The target is the delta subunit of a bacterial ATP synthase, part of the stalk that holds the enzyme's catalytic head still while its rotor turns. The sequence shown may be a single domain of it.

Target sequence: MKYVLLASRYVKAFSNCFDSDSDKISQLSILADVISKVYLEKGVVDMINDPTVTSSKKFSVLSLYVPSGNKMLTNFLSLLIQKDRFFLLDDMATIVESMIYDLKKEVPATVYSSVSLQPKDKQTILAYLKSYFKKDVDLKMIVDESILAGVKVEANNTVFDATLDNSLKNLKLAFQ

The binder is a nanobody, a single antibody domain that usually grips through three loops, CDR1, CDR2 and CDR3. Its residues are numbered straight along the chain, not by an antibody scheme.

Starting binder sequence: EVQLVESGGGLVQAGGSLRLSCVASGIDISSHNMAWYRQPPGNERDWVATIGILKAEYADSVKGRFTVSRDNAKNTLYLQMNSLEPEDTATYYCWDDKRDIWGQGTLVTVSS

A model of the two together, with the target as the first chain:
Amino acid sequence: MKYVLLASRYVKAFSNCFDSDSDKISQLSILADVISKVYLEKGVVDMINDPTVTSSKKFSVLSLYVPSGNKMLTNFLSLLIQKDRFFLLDDMATIVESMIYDLKKEVPATVYSSVSLQPKDKQTILAYLKSYFKKDVDLKMIVDESILAGVKVEANNTVFDATLDNSLKNLKLAFQ
Amino acid sequence: EVQLVESGGGLVQAGGSLRLSCVASGIDISSHNMAWYRQPPGNERDWVATIGILKAEYADSVKGRFTVSRDNAKNTLYLQMNSLEPEDTATYYCWDDKRDIWGQGTLVTVSS
């Protein structure tokens, strides 16, 4: 059941076809595009999972998502189809994202707030997170109207909750 | 020389569809968090959607109707807008979160 190790081997092999970290990031990002497009199209996933469809037909459909002239990505997808390993794309999505952030030497973080944050507030959050993780941090900003006030930050399964509700909790604890 | 240029706006009837594009030049946006915002006439800019490397998040008002995607080989961000409503009338902007760079916007008008 654990296909993560196998999927990781394939993604690593693909990335090793390129020399520089910049090229690896670029090509992994294009692979991410293909994964995203395949899962956006309802009929494509069903066709790929249909054992009665030939590998040739599966590849001809997938080649429509591959940028013209990208031989390495074309060969990679062809190999997955030939080996009947296309189901690994689900596991590959997370691995591709993780590998890109490793190459960038960054920690991905998501900021939830009820309103868009000002640049000053964003820089304060960045400075805190960089100090905490001892790495550069890549922030993704999301507006979440369910947040009463303040911000919530999620990174590497860690939650930093500076919302009004959490601040009231912390104040109660301090008076105990 | 760093630019984000939106296109694809126009007049469309309610229930119709439009596809917006945002082409980046002078920077590689392929691994950046990118977003769409919109500014209705006489109002402030509202968040529409954000896309990271793989995952997209949407404002509640557009979930199920709008889809953000990217073509990293073309250094381009897309917004597919379906089932358009008059309330979707706005100037639409793309944004590179990392560089804090905005496009100039493309106007979408949805008539009843």

Every pose and every effect on binding described here is an estimate from computed models, and no experiment has yet checked any of them.

In the starting model, the binder sits across helices on one side of the site and strands on the other. From CDR2, I53 and L54 press oily side chains against the helices: I53 meets the target's E97, I100 and Y101, while L54 meets A32, I35 and A93. In CDR1, S31 bonds to the target's K104, and N33 reaches the strand residues L139 and K140. In CDR3, D97 pairs its negative charge with the target's K122, and K98 pairs with E106.

The first variant joins two swaps, H32Y/D97E. H32, in CDR1, has no steady contact with the target, while D97, in CDR3, holds a salt bridge and a backbone hydrogen bond to K122. Is H32Y/D97E a neutral change as far as binding goes?

Prediction: No, it's beneficial. Y32 only grazes the target's K104, while E97 lies against K140 and M141 and bonds to M141's backbone. Perhaps the longer acid reaches more of the strand while keeping its negative charge near lysines, though the pair can't be separated. This variant becomes the parent sequence.

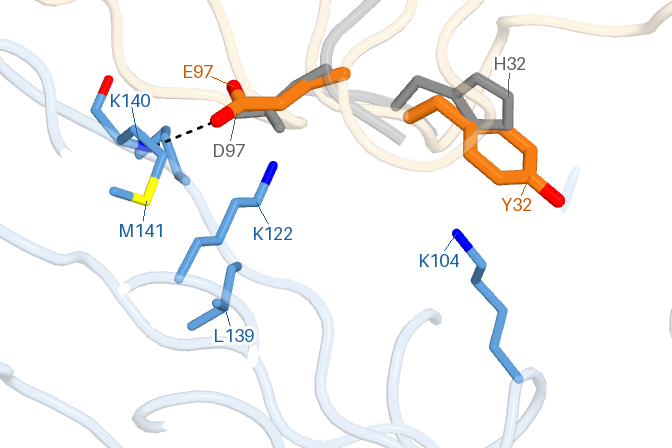
H32Y and D97E beside the target's K104, K122, K140 and M141, with old side chains gray, new ones orange and target residues blue. These views use one predicted model apiece and draw its polar contacts as dashes; some don't hold up in repeat predictions, and the text doesn't count them.

Next comes Y32H/L54S. Y32 lightly touches the target's K104, and L54, in CDR2, nestles against A32 and A93. Does Y32H/L54S weaken binding?

Prediction: Yes, it does. S54 keeps A93 and gains a hydrogen bond to the target's E97, but loses A32, and H32 again finds no steady partner. A small polar side chain is probably a poor stand-in for an oily one beside alanines. The parent sequence stays.

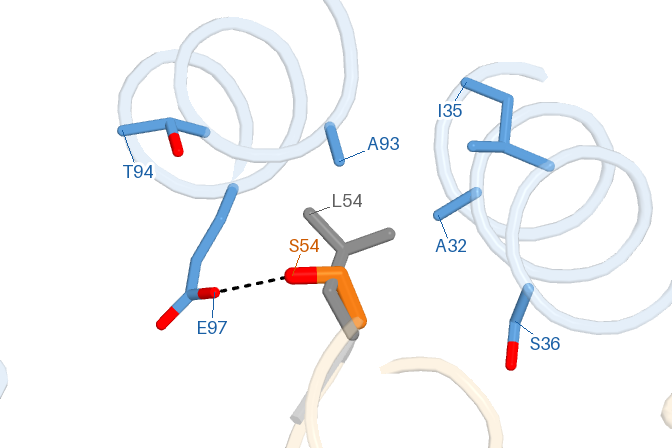
L54S beside the target's A32, A93 and E97.

Position 54 changes again in L54V/D100T. L54 rests on the target's A32 and A93; D100, in CDR3, has no steady contact. Say we engineer L54V/D100T into the binder. Gain, loss, or no real change in binding?

Prediction: Gain. V54 stays against A32 and A93, adds S36, and makes a backbone hydrogen bond to S36. T100 touches nothing steadily, so the compact, still oily valine is the likelier contributor, though no variant isolates it. This becomes the new parent sequence.

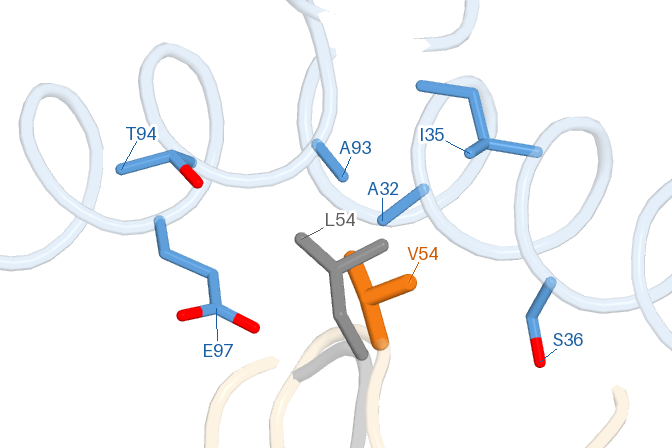
L54V beside the target's A32, S36 and A93.

Now I53T/K98A. I53, in CDR2, lies against the target's E97, I100 and Y101. K98, in CDR3, has a salt bridge with D136, a hydrogen bond to V137's backbone and contact with D138. Would the I53T/K98A variant be preferred over the parent sequence for engaging the target?

Prediction: No, the parent sequence binds better, by a wide margin. The model no longer settles on a trustworthy placement, so there are no new contacts to read. The likely cost is an oily anchor and a positive charge removed together. The parent sequence stays.

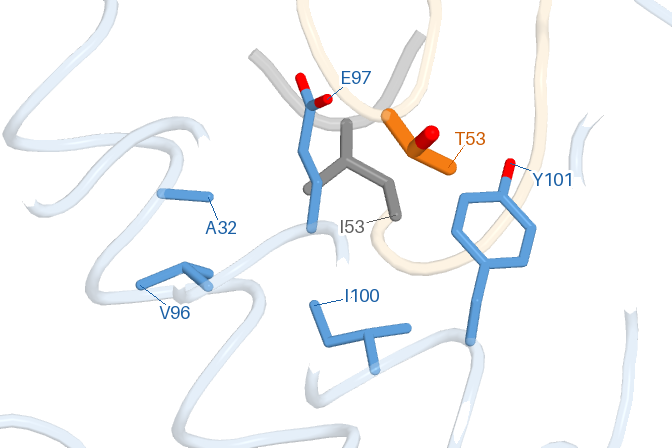
I53T, laid onto the parent's pose, beside the target's E97, I100 and Y101.

The next variant is G52Q/V54H, both in CDR2. G52 just brushes the target's K140; V54 sits against A32, S36 and A93 and bonds to S36 through its backbone. How would you characterise the impact of G52Q/V54H on the bound state?

Prediction: The bound state is strongly destabilised. Q52 gains hydrogen bonds to the target's Y101 and K140, and H54 gains one to E97, yet H54 gives up A32 and S36. New polar bonds apparently don't repay the loss of an oily fit at 54. The parent sequence stays.

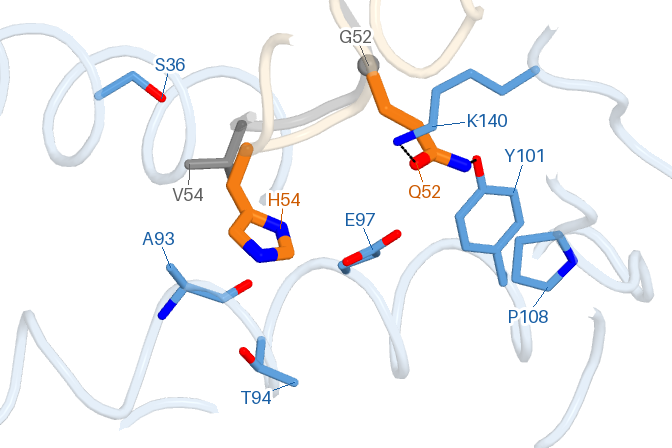
G52Q and V54H beside the target's S36, A93, E97, Y101 and K140.

Consider S31E/I53Y. S31, in CDR1, makes a backbone hydrogen bond to the target's K104, and I53 covers E97, I100 and Y101. Is S31E/I53Y a neutral change as far as binding goes?

Prediction: No, it's highly detrimental. E31 keeps only the backbone bond to K104. Y53 bonds to K104 and stays on I100 and Y101, but leaves E97. Meanwhile N33 loses its contacts with the target's L139 and K140, which may matter more than the bond gained. The parent sequence stays.

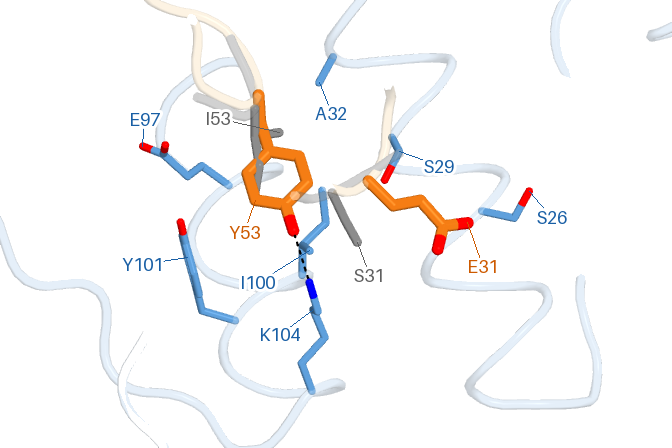
S31E and I53Y beside the target's E97, I100, Y101 and K104.

S31F/I53L/V54T makes three swaps at once. S31 has its backbone bond to the target's K104, I53 covers E97, I100 and Y101, and V54 holds A32, S36 and A93. Does S31F/I53L/V54T weaken binding?

Prediction: Yes, severely. F31 gains I25 and S29, and L53 keeps all three of isoleucine's partners. T54 bonds to the target's E97 but loses S36. The more polar side chain at 54 is one plausible cost, but the contacts don't account for so large a drop. The parent sequence stays.

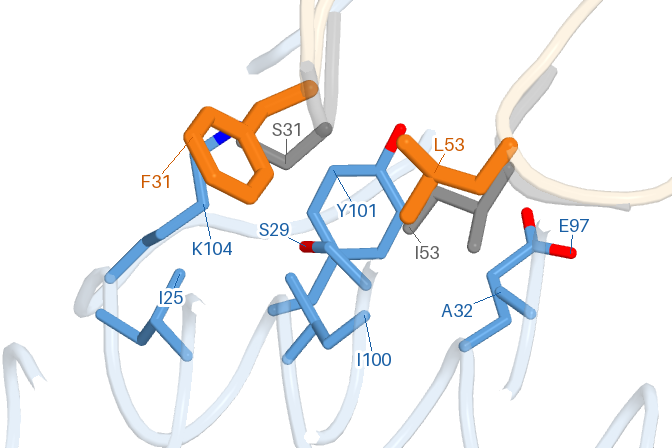
S31F and I53L beside the target's I25, S29, E97, I100 and Y101.

In S31D/K55R, S31 again starts with its backbone bond to the target's K104, while K55, in CDR2, merely skims K140. Say we engineer S31D/K55R into the binder. Gain, loss, or no real change in binding?

Prediction: Loss, and a large one. D31 keeps the backbone bond, and R55 even forms a salt bridge with the target's D90. On paper that looks favorable, and the contacts don't explain the result. The parent sequence stays.

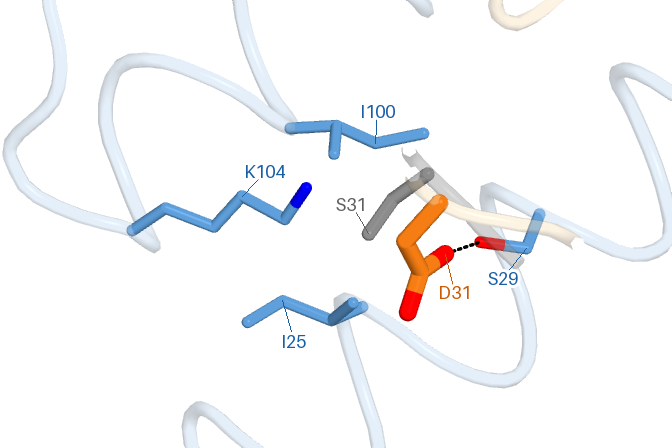
S31D beside the target's I25, S29, I100 and K104.

S31F/I53V/E57N brings in position 57, at the end of CDR2, where E57 rests on the target's I142. S31 bonds to K104 through its backbone, and I53 spans E97, I100 and Y101. Would the S31F/I53V/E57N variant be preferred over the parent sequence for engaging the target?

Prediction: No, the parent sequence binds better. F31 reaches I25, S29 and K104, and N57 gains a hydrogen bond to the target's K140, but V53 keeps only E97. The smaller side chain at 53 probably covers too little of the helix. The parent sequence stays.

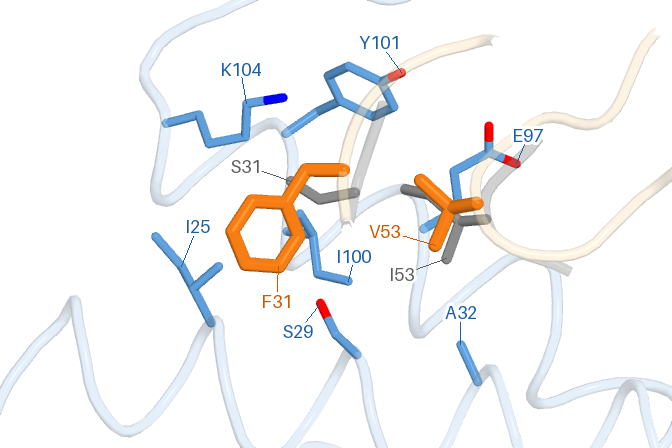
S31F and I53V beside the target's I25, S29, E97, I100 and Y101.

In S31Y/V54L/E97F, S31 has its backbone bond to the target's K104, V54 fits against A32, S36 and A93, and E97 pairs with K122 and rests on M141. How would you characterise the impact of S31Y/V54L/E97F on the bound state?

Prediction: The bound state is strongly destabilised. The model finds no placement it can trust, so no new contacts can be named. Phenylalanine cannot replace glutamate's charge opposite K122, which may be part of the reason. The parent sequence stays.

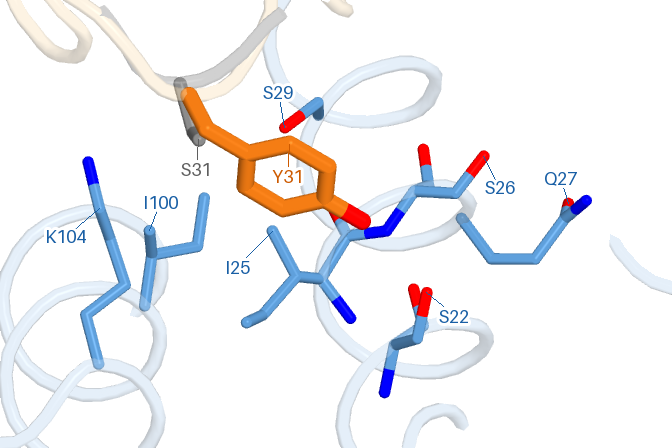
S31Y, laid onto the parent's pose, beside the target's I25, S29, I100 and K104.

Now N33F/E97N. N33, in CDR1, bonds to the backbone of the target's L139 and touches K140; E97 pairs with K122 and lies on M141. Is N33F/E97N a neutral change as far as binding goes?

Prediction: No, it's highly detrimental. The binder moves to a different spot, where F33 meets the target's M1, T94 and I95, and N97 bonds to S8 and K12. Losing the negative charge that faces K122 may loosen the original placement. The parent sequence stays.

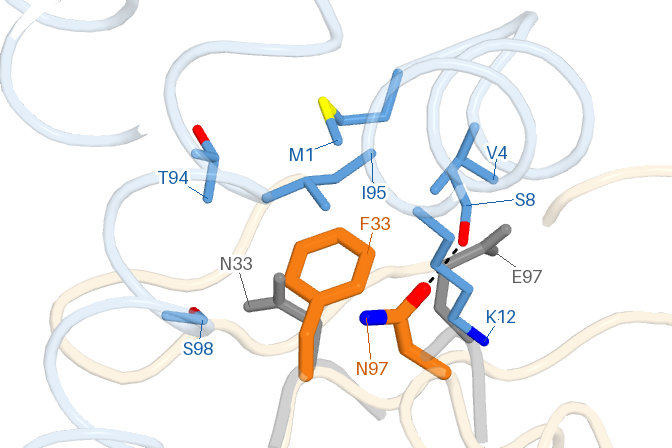
N33F and E97N in the new pose, with the old binder laid onto it, beside the target's M1, S8, K12, T94 and I95.

S31G/Y32F/E57R changes S31, with its backbone bond to the target's K104; Y32, which skims K104; and E57, which rests on I142. Does S31G/Y32F/E57R weaken binding?

Prediction: Yes, by a wide margin. G31 makes backbone bonds to S29 and K104, F32 still only skims K104, and R57 stays on I142. Elsewhere, N33 loses its bond to L139 and V54 its bond to S36. Arginine also brings positive charge into a lysine-bearing region, a possible cost. The parent sequence stays.

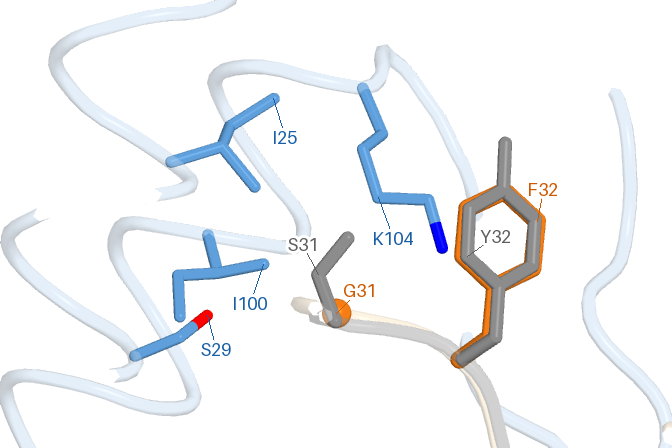
S31G and Y32F beside the target's I25, S29, I100 and K104.

S31Y/T50R pairs S31, bonded through its backbone to the target's K104, with T50, a CDR2 residue resting on K140. Say we engineer S31Y/T50R into the binder. Gain, loss, or no real change in binding?

Prediction: Loss, a large one. No dependable pose emerges, so the new contacts are unknown. Putting a charge where a small neutral residue sits may be costly, but S31Y could equally be involved. The parent sequence stays.

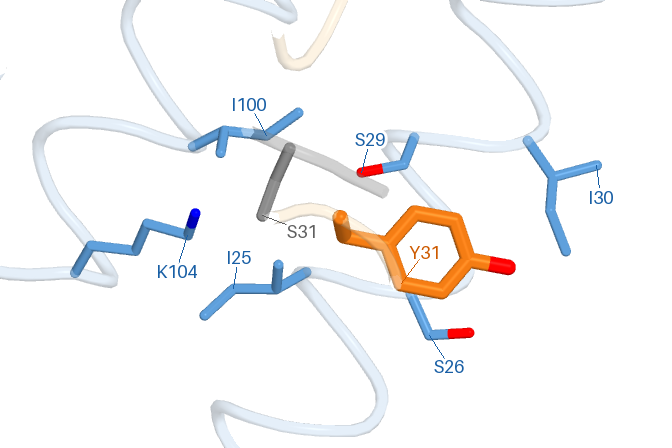
S31Y beside the target's I25, S29, I100 and K104.

S31I/N33Y/E57Y changes S31, bonded through its backbone to the target's K104; N33, which bonds to L139's backbone and touches K140; and E57, on I142. Would the S31I/N33Y/E57Y variant be preferred over the parent sequence for engaging the target?

Prediction: Yes, it binds better. I31 keeps the backbone bond and covers I25, I100 and K104. Y33 spreads over P108, D138, L139 and K140, with hydrogen bonds to D138 and K140, while Y57 adds K140 to I142. The unchanged Y32 now bonds to the target's E106. Larger side chains that suit both oily and polar neighbors probably help, but the three swaps share the credit. This becomes the parent sequence.

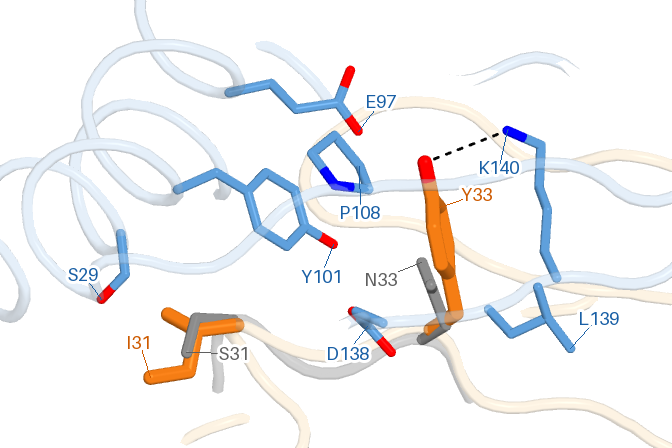
S31I and N33Y beside the target's S29, P108, D138, L139 and K140.

In S30Y/T50D, S30, in CDR1, scarcely meets the target's S29, and T50 rests on K140. How would you characterise the impact of S30Y/T50D on the bound state?

Prediction: The bound state is strongly destabilised. Again the model commits to no pose. Aspartate's charge is opposite to K140's, so simple attraction doesn't rescue this variant; a charge of either sign may be unwelcome at 50, though S30Y clouds the reading. The parent sequence stays.

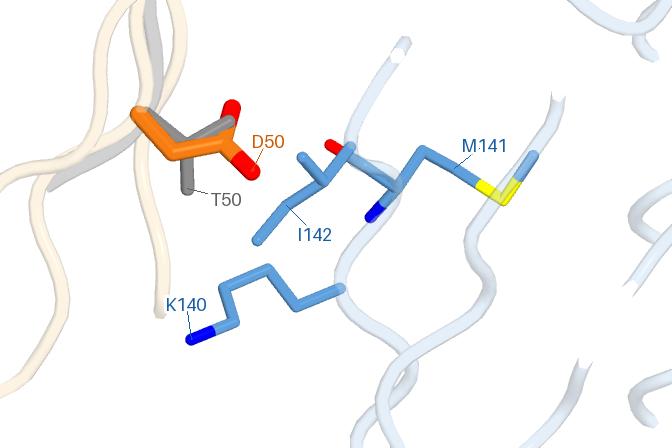
T50D beside the target's K140, M141 and I142.

Finally, Y32W/Y57A. Y32 touches the target's K104, E106 and D138 and bonds to E106; Y57 covers K140 and I142. Is Y32W/Y57A a neutral change as far as binding goes?

Prediction: No, it's highly detrimental. W32 keeps the same three neighbors but not the hydrogen bond to E106, and A57 reaches only I142. Losing tyrosine's polar bond at one position and its breadth at the other is the likely cost. The parent sequence stays.

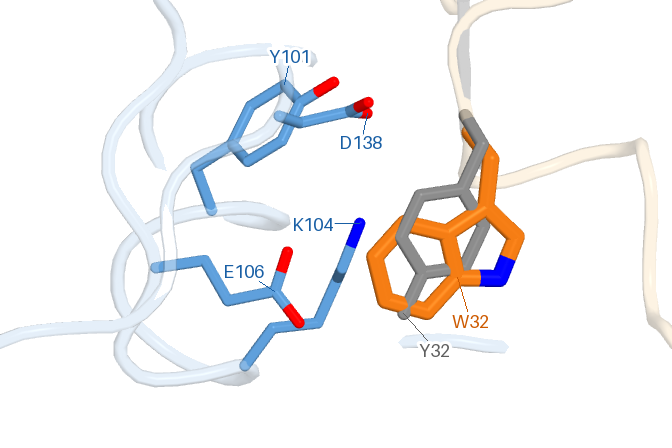
Y32W beside the target's K104, E106 and D138.

The best design overall is therefore the S31I/N33Y/E57Y variant, which also carries H32Y, D97E, L54V and D100T. It is predicted to bind far better than the starting binder.

Final binder sequence: EVQLVESGGGLVQAGGSLRLSCVASGIDISIYYMAWYRQPPGNERDWVATIGIVKAYYADSVKGRFTVSRDNAKNTLYLQMNSLEPEDTATYYCWDEKRTIWGQGTLVTVSS

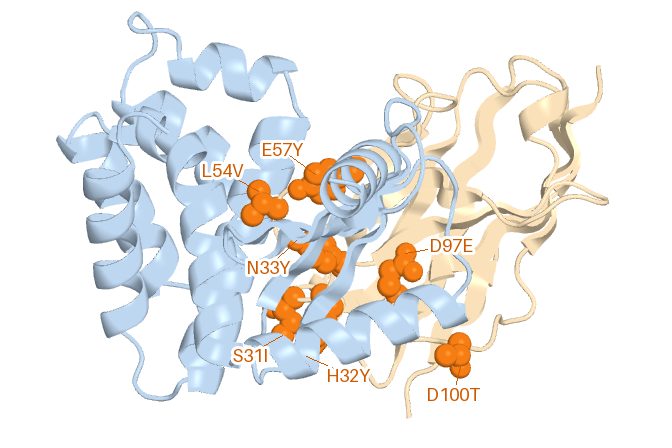
The whole final complex, target pale blue and binder pale orange, with the side chains that differ from the start as orange spheres.

What does this target want from a binder? Against the helices, the predictions favor oily side chains from CDR2: I53 over E97, I100 and Y101, and a compact V54 beside A32, S36 and A93. Polar replacements at 54 appear only in losing variants, even when they gain a hydrogen bond. Against the strands and the nearby loop, tyrosines at 32, 33 and 57 look best, combining broad contact with polar bonds to E106, D138 and K140. In CDR3, the predictions favor glutamate at 97 facing K122, and K98 is worth keeping near V137 and Q123.

Some lessons stay tentative, because every variant changes more than one residue. Isoleucine at 31 succeeds only alongside two tyrosines, and phenylalanine there fails despite also reaching I25, so oiliness at 31 is no guarantee. Charges at 50 are best avoided, as is trimming 57 to alanine. Above all, a new hydrogen bond or salt bridge is not a gain in itself: several losing variants have one, so check what it displaces.